User: The target is the homoprotocatechuate degradation operon regulator HpaR, from Alphaproteobacteria.

Target sequence: MTTPDPDRPDAGARTRPDLPETSRSLPIVMLRARETMMAPIRQMLQKVDVTEQQWRVLRVLDERGTLDPKDLAQAACLLNPSLTRIMQHLERKGLIRRKDHPSDRRKVLLDITPEGVALLRAAAPESQAIFARLEEQLGRDKVERLLDLLNELSGLELD

Starting minibinder: PPFNPWAFDIFLLKLSMYLENKAEFLKLVEEDEDDIDEEELEKLIEEFEEEFEKPYERFKKAQQ

Backbone model:
């Protein structure tokens, strides 16, 4: 039950060379959407004692297997110096390990440990429940289209 | 070259990512009480500064 306020100035009648509304700014909308998704995920992660950034590292290694630090940082959406410190932390916790590169001993390779896999499995039921709630609210078709579009966006070169 | 109306918003997105990465980095340096080599720490901090400068320079160029 809302009626237009007749005393309100009609902003739509003016030429505005300004920036787009924040609701139509793709970078801002992505920040807002990220926070919506991450709120329940952060609560889940407290129960397994890892941060979101650490979780991304474990997830990527579990999915892709052994990686060098540069590929891992890129896949986990981390800055290289951030990954370096996270690697040390996760290795201390026994959740990842270093491996020798088969053809170049100067290179460090990283892999998830059985303890790291167990941590991911302990969180999996709640992670799946969070995703299920998203599907219930948007519908599976919209979730799939959103994923396709975001993956396509991620592949663009906008520089 | 035309003005990019999203340039500031893109910079803000990258700044947010930078700040989140740096916050956890500093927290881990403090919490772990490990002897991080002072030279290694200085190198990592310099790398963080470089990661901030790249998007800032692109933002400045887009405003010209």
């Amino acid at each position: 039950m809302t009626t237009p306020d007749p005393d309100r100035p009609d902003a739509g009648a003016r030429t505005r060379p300004d920036l787009p509304e924040t609701s139509r700014s793709l970078p801002i909308v992505m920040l807002r959407a990220r926070e919506t998704m991450m709120a329940p995920i952060r609560q889940m992660l407290q129960k397994v004692d890892v941060t979101e950034q650490q979780w991304r590292v474990l997830r990527v290694l579990d999915e892709r297997g052994t990686l060098d630090p540069k590929d891992l940082a890129q896949a986990a959406c981390l800055l290289n110096p951030s990954l370096t410190r996270i690697m040390q932390h996760l290795e201390r916790k026994g959740l990842i390990r270093r491996k020798d590169h088969p053809s170049d001993r100067r290179k460090v390779l990283l892999d998830i440990t059985p303890e790291g896999v167990a941590l991911l499995r302990a969180a999996a039921p709640e992670s799946q429940a969070i995703f299920a709630r998203l599907e219930e609210q948007l519908g599976r078709d919209k979730v799939e289209r959103l994923l396709d579009l975001l993956n396509e966006l991620s592949g663009l070169e906008l520089d | 070259p035309p003005f990019n109306p999203w340039a500031f918003d893109i910079f803000l997105l990258k700044l947010s990512m930078y700040l989140e990465n740096k916050a956890e980095f500093l927290k881990l340096v403090e919490e772990d009480e490990d002897d991080i080599d002072e030279e290694e720490l200085e190198k990592l901090i310099e790398e963080f500064e470089e990661e901030f400068e790249k998007p800032y320079e692109r933002f400045k160029k887009a405003q010209q």

Advisor: Every structure and outcome here comes from prediction, and no binding has been measured.

User: What happens when the binder takes W6F, N21Q and R58K?

Advisor: This variant is superior by the score and becomes the parent, the design that further mutations build on. In the binder's first helix, N21 hydrogen-bonds to the target's S82 and L79 backbone. The longer Q21 keeps those bonds, reaches the backbone of C77 and adds packing against Q53 and L78. F6 only grazes the target's P27, where W6 rested on L26 and P27, and K58 preserves the salt bridge to the target's D159. Glutamine's reach is a plausible source of the gain, though the three mutations are not separated.

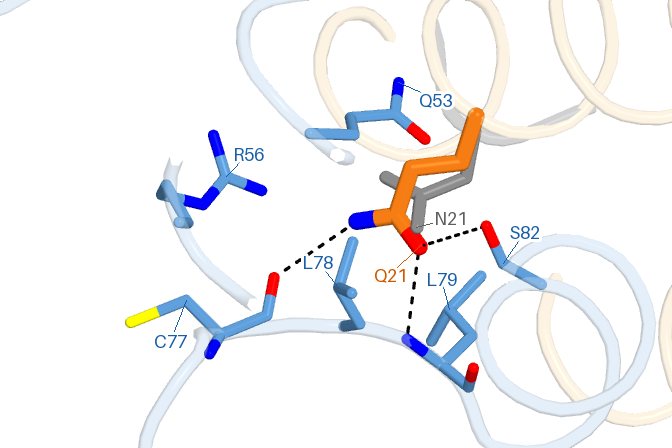
N21Q is shown with the old side chain in gray, the new one in orange, and target residues including Q53, C77, L79 and S82 in blue. Only one of the repeated predictions is pictured each time, with dashes for its possible hydrogen bonds; the description keeps to bonds found in a majority of the models.

User: What about L28D with I36D?

Advisor: By the score it is inferior, so the parent stays. The binder's L28 lies against the target's R85, I86 and H89. D28 makes a salt bridge to R85 and a hydrogen bond to H89, but gives up I86 and the backbone bond to R85. In the binder's loop, D36 also pairs with R85, while D35 loses its bridge to the target's R92. The new charge pairs apparently fail to repay the lost packing and bonds.

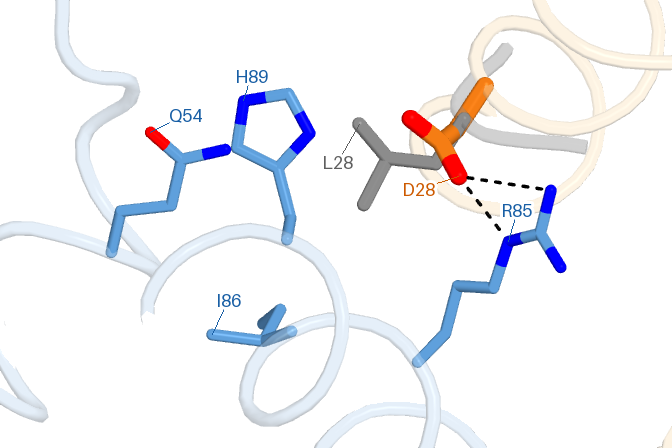
L28D is shown with the target's Q54, R85, I86 and H89.

User: How do D9R, I10K and L28H fare?

Advisor: They make a far inferior variant by the score, with no reliable placement on the target. In the parent, D9 hydrogen-bonds to the target's S25 and sits against P27 and I28, with I10 brushing P27. Two long positive side chains may suit that largely nonpolar patch poorly, but losing L28 could matter as well.

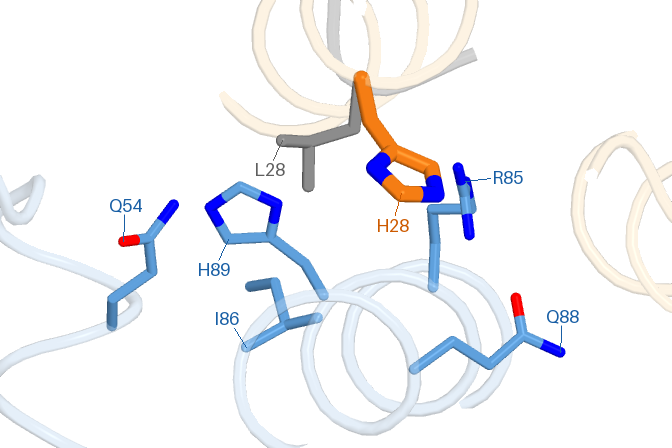
L28H is laid onto the parent's pose, near the target's R85, I86 and H89.

User: And F3V, P5T and E20M?

Advisor: The score rates this far inferior too, and the binder's position is uncertain. The parent's F3 and P5 meet the target's loop at L19 and P20. Its E20 forms a salt bridge with the target's R34 and a backbone hydrogen bond with Q53. Methionine removes that charge, though the cost cannot be pinned on one mutation.

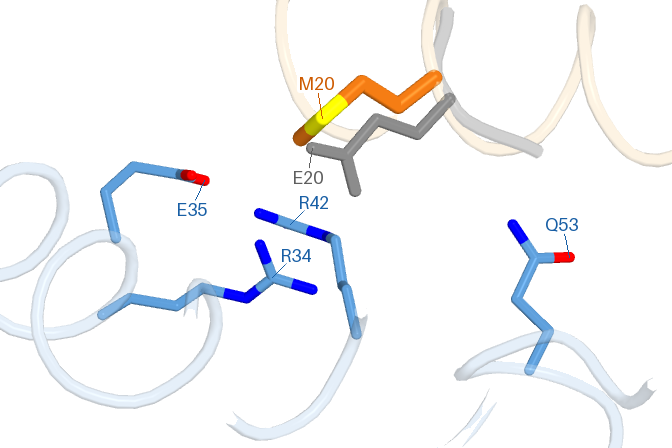
E20M is laid onto the parent's pose, beside the target's R34, E35, R42 and Q53.

User: What do E24Q and F25H do?

Advisor: The result is far inferior by the score, without a trustworthy complex. The binder's E24 hydrogen-bonds to the target's T51 and Q54, and F25 lies against R85. Glutamine turns a charged hydrogen-bond acceptor into a neutral amide, and histidine offers a smaller, more polar ring. Either could unsettle this stretch of the first helix.

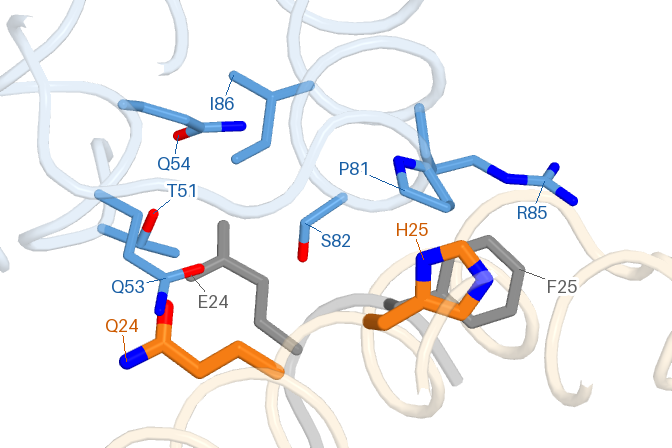
E24Q and F25H are shown among target residues including T51, Q54 and R85.

User: Suppose the mutations are D9Y and L28F.

Advisor: That pair is far inferior by the score, and no dependable binding arrangement emerges. Tyrosine replaces the small acid bonded to the target's S25, and phenylalanine replaces the leucine fitted against R85, I86 and H89. The rings may be too bulky, although neither is tested alone.

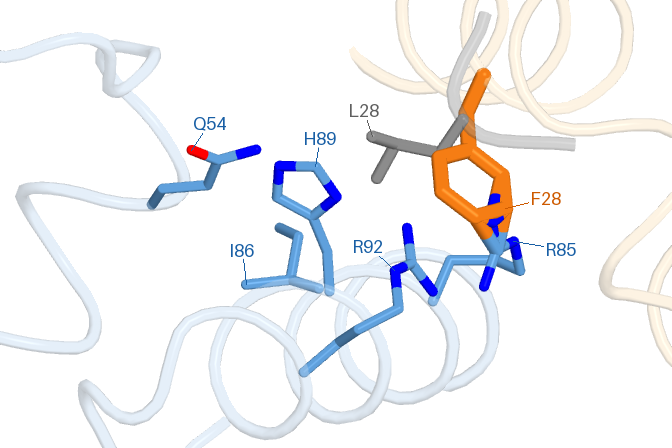
L28F is shown near the target's R85, I86, H89 and R92.

User: What does E33P do by itself?

Advisor: It is superior by the score and joins the parent. Position 33, in the loop between the binder's helices, makes no lasting target contact as either residue. Elsewhere, the binder's D35 gains a salt bridge to the target's R85 and E24 a hydrogen bond to Q53, while D32 loses its bond to H89. Proline restricts the backbone, so it may hold the loop in a useful shape.

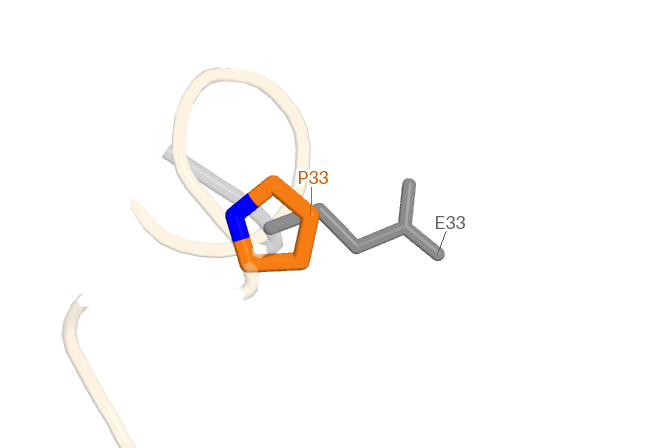
E33P is shown, with no target residue near enough to draw.

User: And D32E, next door?

Advisor: The score is about level, so D32 stays. The binder's D32 pairs with the target's R92, whereas the longer E32 bonds to R85 and H89 instead. This looks like an even trade between neighboring basic partners.

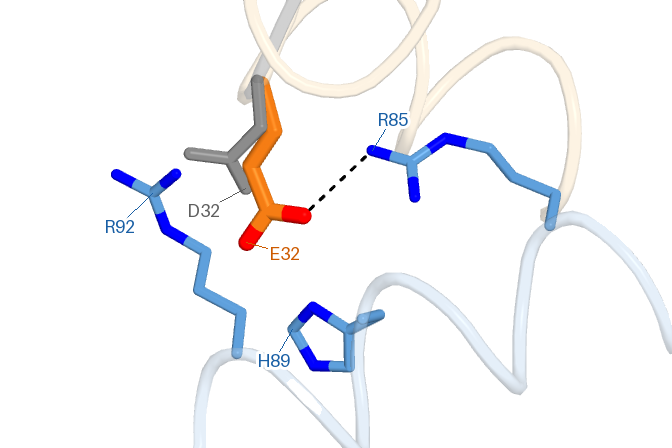
D32E is shown with the target's R85, H89 and R92.

User: How does Y56W compare?

Advisor: It is essentially tied with the parent by the score and is not kept. Neither ring at this position in the binder's second helix stays in contact with the target, which fits the lack of change.

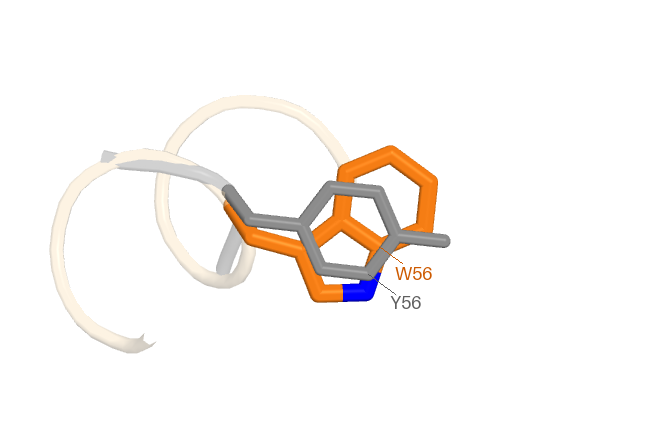
Y56W is shown, with no target residue within drawing range.

User: What comes of P5A with F8Y?

Advisor: This variant is superior by the score, and both mutations carry forward. The binder's P5 rested on the target's L19 and P20, while A5 has no persistent contact. Neither F8 nor Y8 engages the target. The contacts do not explain the gain, though alanine's preference for helices might help.

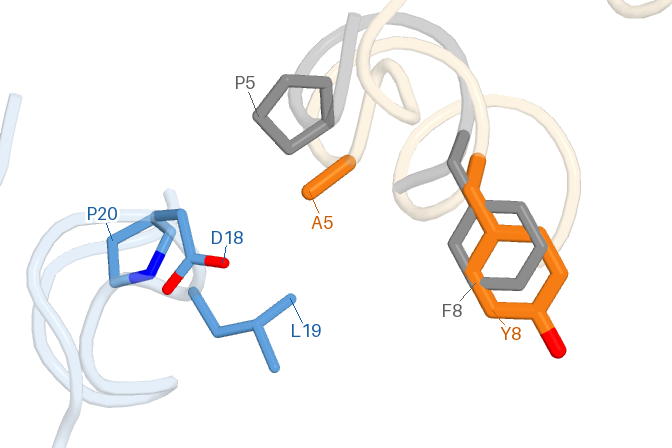
P5A and F8Y are shown with the target's D18, L19 and P20.

User: What about M17F, E20D and E53Q?

Advisor: Together they leave the score about unchanged, and the parent stands. The binder's F17 reaches the target's C77 and L79, where M17 had no stable contact. D20 keeps the backbone bond to the target's Q53 and loses the bridge to R34, but also escapes the like charges of E35 and E52. The binder's position 53 remains out of contact. Gains and losses may cancel.

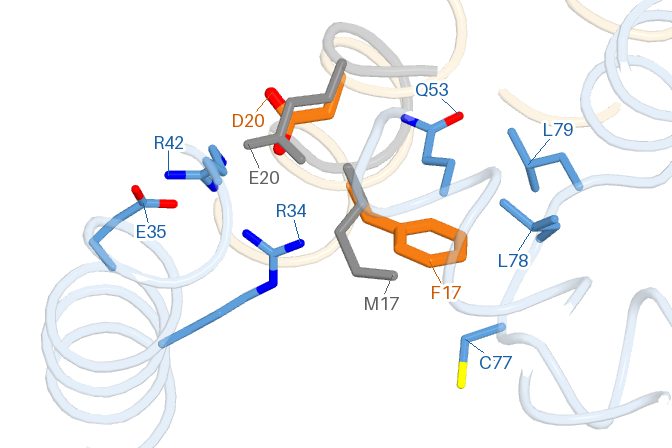
E20D and M17F are shown with target residues including R34, E35, Q53, C77 and L79.

User: And M17F paired with D32E?

Advisor: This also scores about the same, so neither is adopted. The binder's E32 again swaps the target's R92 for R85 and H89. F17 makes no consistent contact this time, suggesting that its packing on C77 and L79 is not dependable.

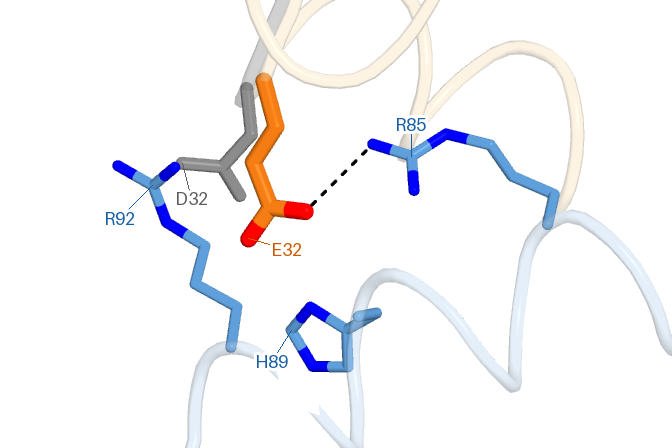
D32E is shown beside the target's R85, H89 and R92.

User: How do E20D, K22F and P55I turn out?

Advisor: The combination is superior by the score and becomes the parent. The binder's D20 again holds the backbone bond to the target's Q53 while leaving R34, E35 and E52. Positions 22 and 55 have no settled target contact before or after, but the binder's Y18 now rests on the target's L79. Since E20D also appears in a level variant, it cannot simply take the credit. Removing a proline from the second helix may steady the fold.

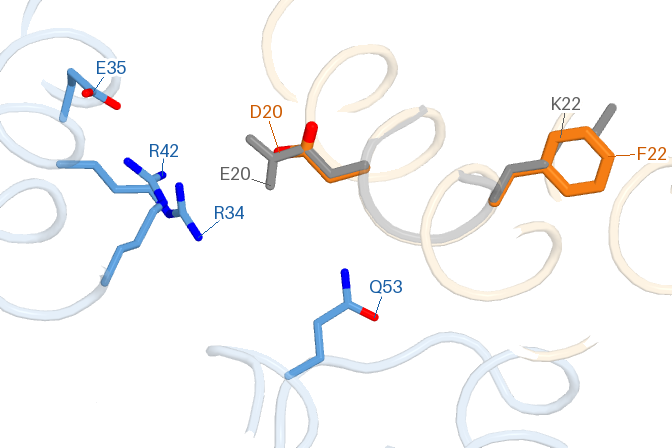
E20D and K22F are shown with the target's R34, E35, R42 and Q53.

User: What is the effect of A5M, D35H and E40R?

Advisor: By the score the variant is far inferior, and the prediction cannot place it with confidence. The parent's D35 bridges to the target's R85 and R92, its E40 hydrogen-bonds to Q88, and A5 just skims L19. Removing two acids and adding an arginine probably spoils the charge match with this basic target helix.

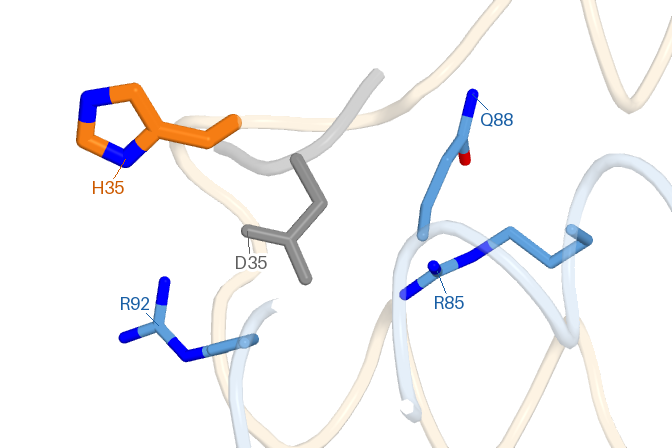
D35H is laid onto the parent's pose, by the target's R85, Q88 and R92.

User: What about Q21L and E51F?

Advisor: They are far inferior by the score, leaving the binder's placement unresolved. Leucine cannot make the side-chain hydrogen bonds that Q21 forms with the target's C77 and L79 backbone, so those groups may be left without partners. The binder's E51 also lies against L79, and a ring there could add to the problem.

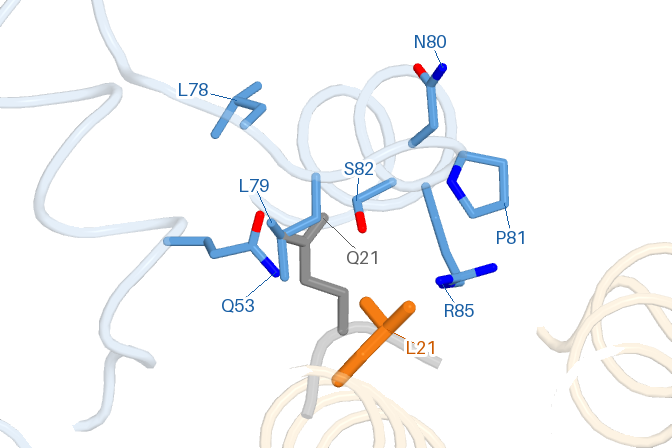
Q21L is shown among target residues including Q53, L78, L79 and S82.

User: And A5R with E24Q?

Advisor: This one is far inferior by the score, which the contacts do little to explain. The binder's R5 grazes the target's L19 as A5 did. Q24 keeps the hydrogen bonds to T51 and Q54 and adds one to Q53, although the binder's D20 loses its backbone bond there. Both variants with E24Q fare badly, hinting that the negative charge matters, but each carries another mutation.

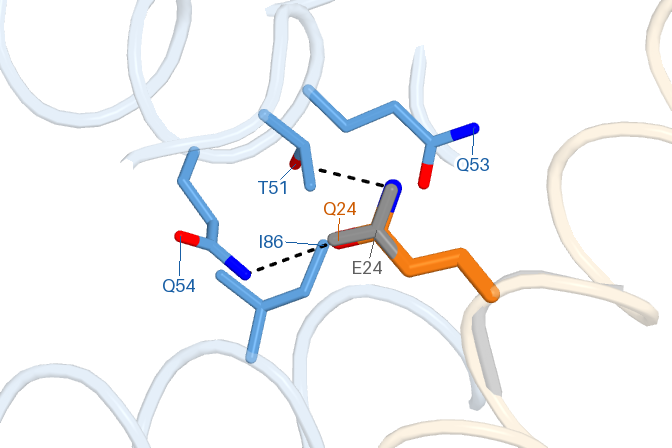
E24Q is shown with the target's T51, Q53, Q54 and I86.

User: What happens with F6A and K58R?

Advisor: The score barely moves, and the parent is retained. A6 gives up the contact that the binder's F6 makes with the target's P27, and R58 keeps the salt bridge to D159. The ring seems dispensable, and either basic residue appears to serve at 58.

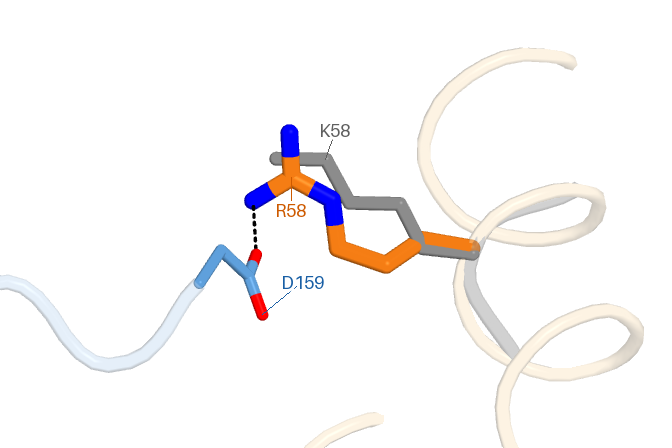
K58R is shown with the target's D159.

User: How do E24N, F25V and E47D do?

Advisor: The variant is far inferior by the score. The shorter N24 still touches the target's Q53 but loses the hydrogen bonds to T51 and Q54. V25 lies against the target's S82 and R85, and D47 stays on P81. The binder's L28 and E40 also lose their bonds to R85 and Q88. Lost reach at 24 is a likely contributor, though it is not isolated.

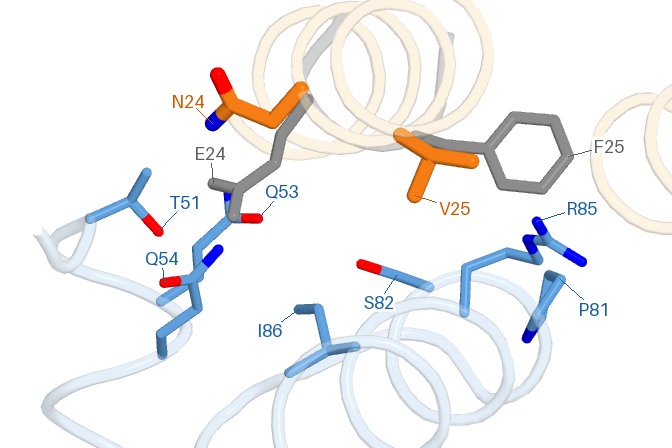
E24N and F25V are shown with target residues including T51, Q54, S82 and R85.

User: Which design is best overall?

Advisor: It is the parent carrying P5A, W6F, F8Y, E20D, N21Q, K22F, E33P, P55I and R58K. It is far superior to the start by the score, with a confidently predicted interface.

Final sequence: PPFNAFAYDIFLLKLSMYLDQFAEFLKLVEEDPDDIDEEELEKLIEEFEEEFEKIYEKFKKAQQ

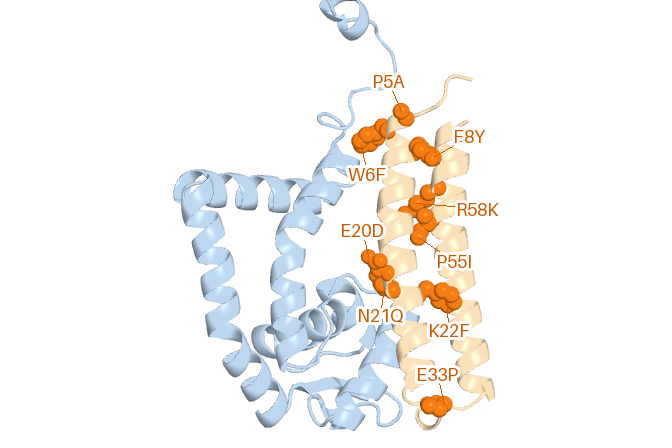
The final complex shows the target in pale blue, the binder in pale orange, and side chains that differ from the start as orange spheres.

User: What does this target want from a binder?

Advisor: The predictions favor a first helix with glutamine at 21 to reach the target's C77 and L79 backbone, glutamate at 24 for T51 and Q54, phenylalanine at 25 against R85, and leucine at 28 against R85, I86 and H89. A small acid at 9 meets the target's S25, while I10 and L13 cover P27 and L31. From the second helix, L44 and F48 supply nonpolar packing around the target's P81, though neither is varied.

They also favor acids at binder positions 32, 35 and 40, facing the target's R85, Q88 and R92, and a basic residue at 58 for D159. Proline at 33 helps without touching the target, and positions 6, 17 and 56 appear tolerant.

The changes to avoid are a nonpolar residue at 21, a neutral or shorter one at 24, charged or aromatic replacements at 9 and 28, and positive charge facing the target's arginines. Those warnings all come from combined mutations, so the cost of each alone remains uncertain.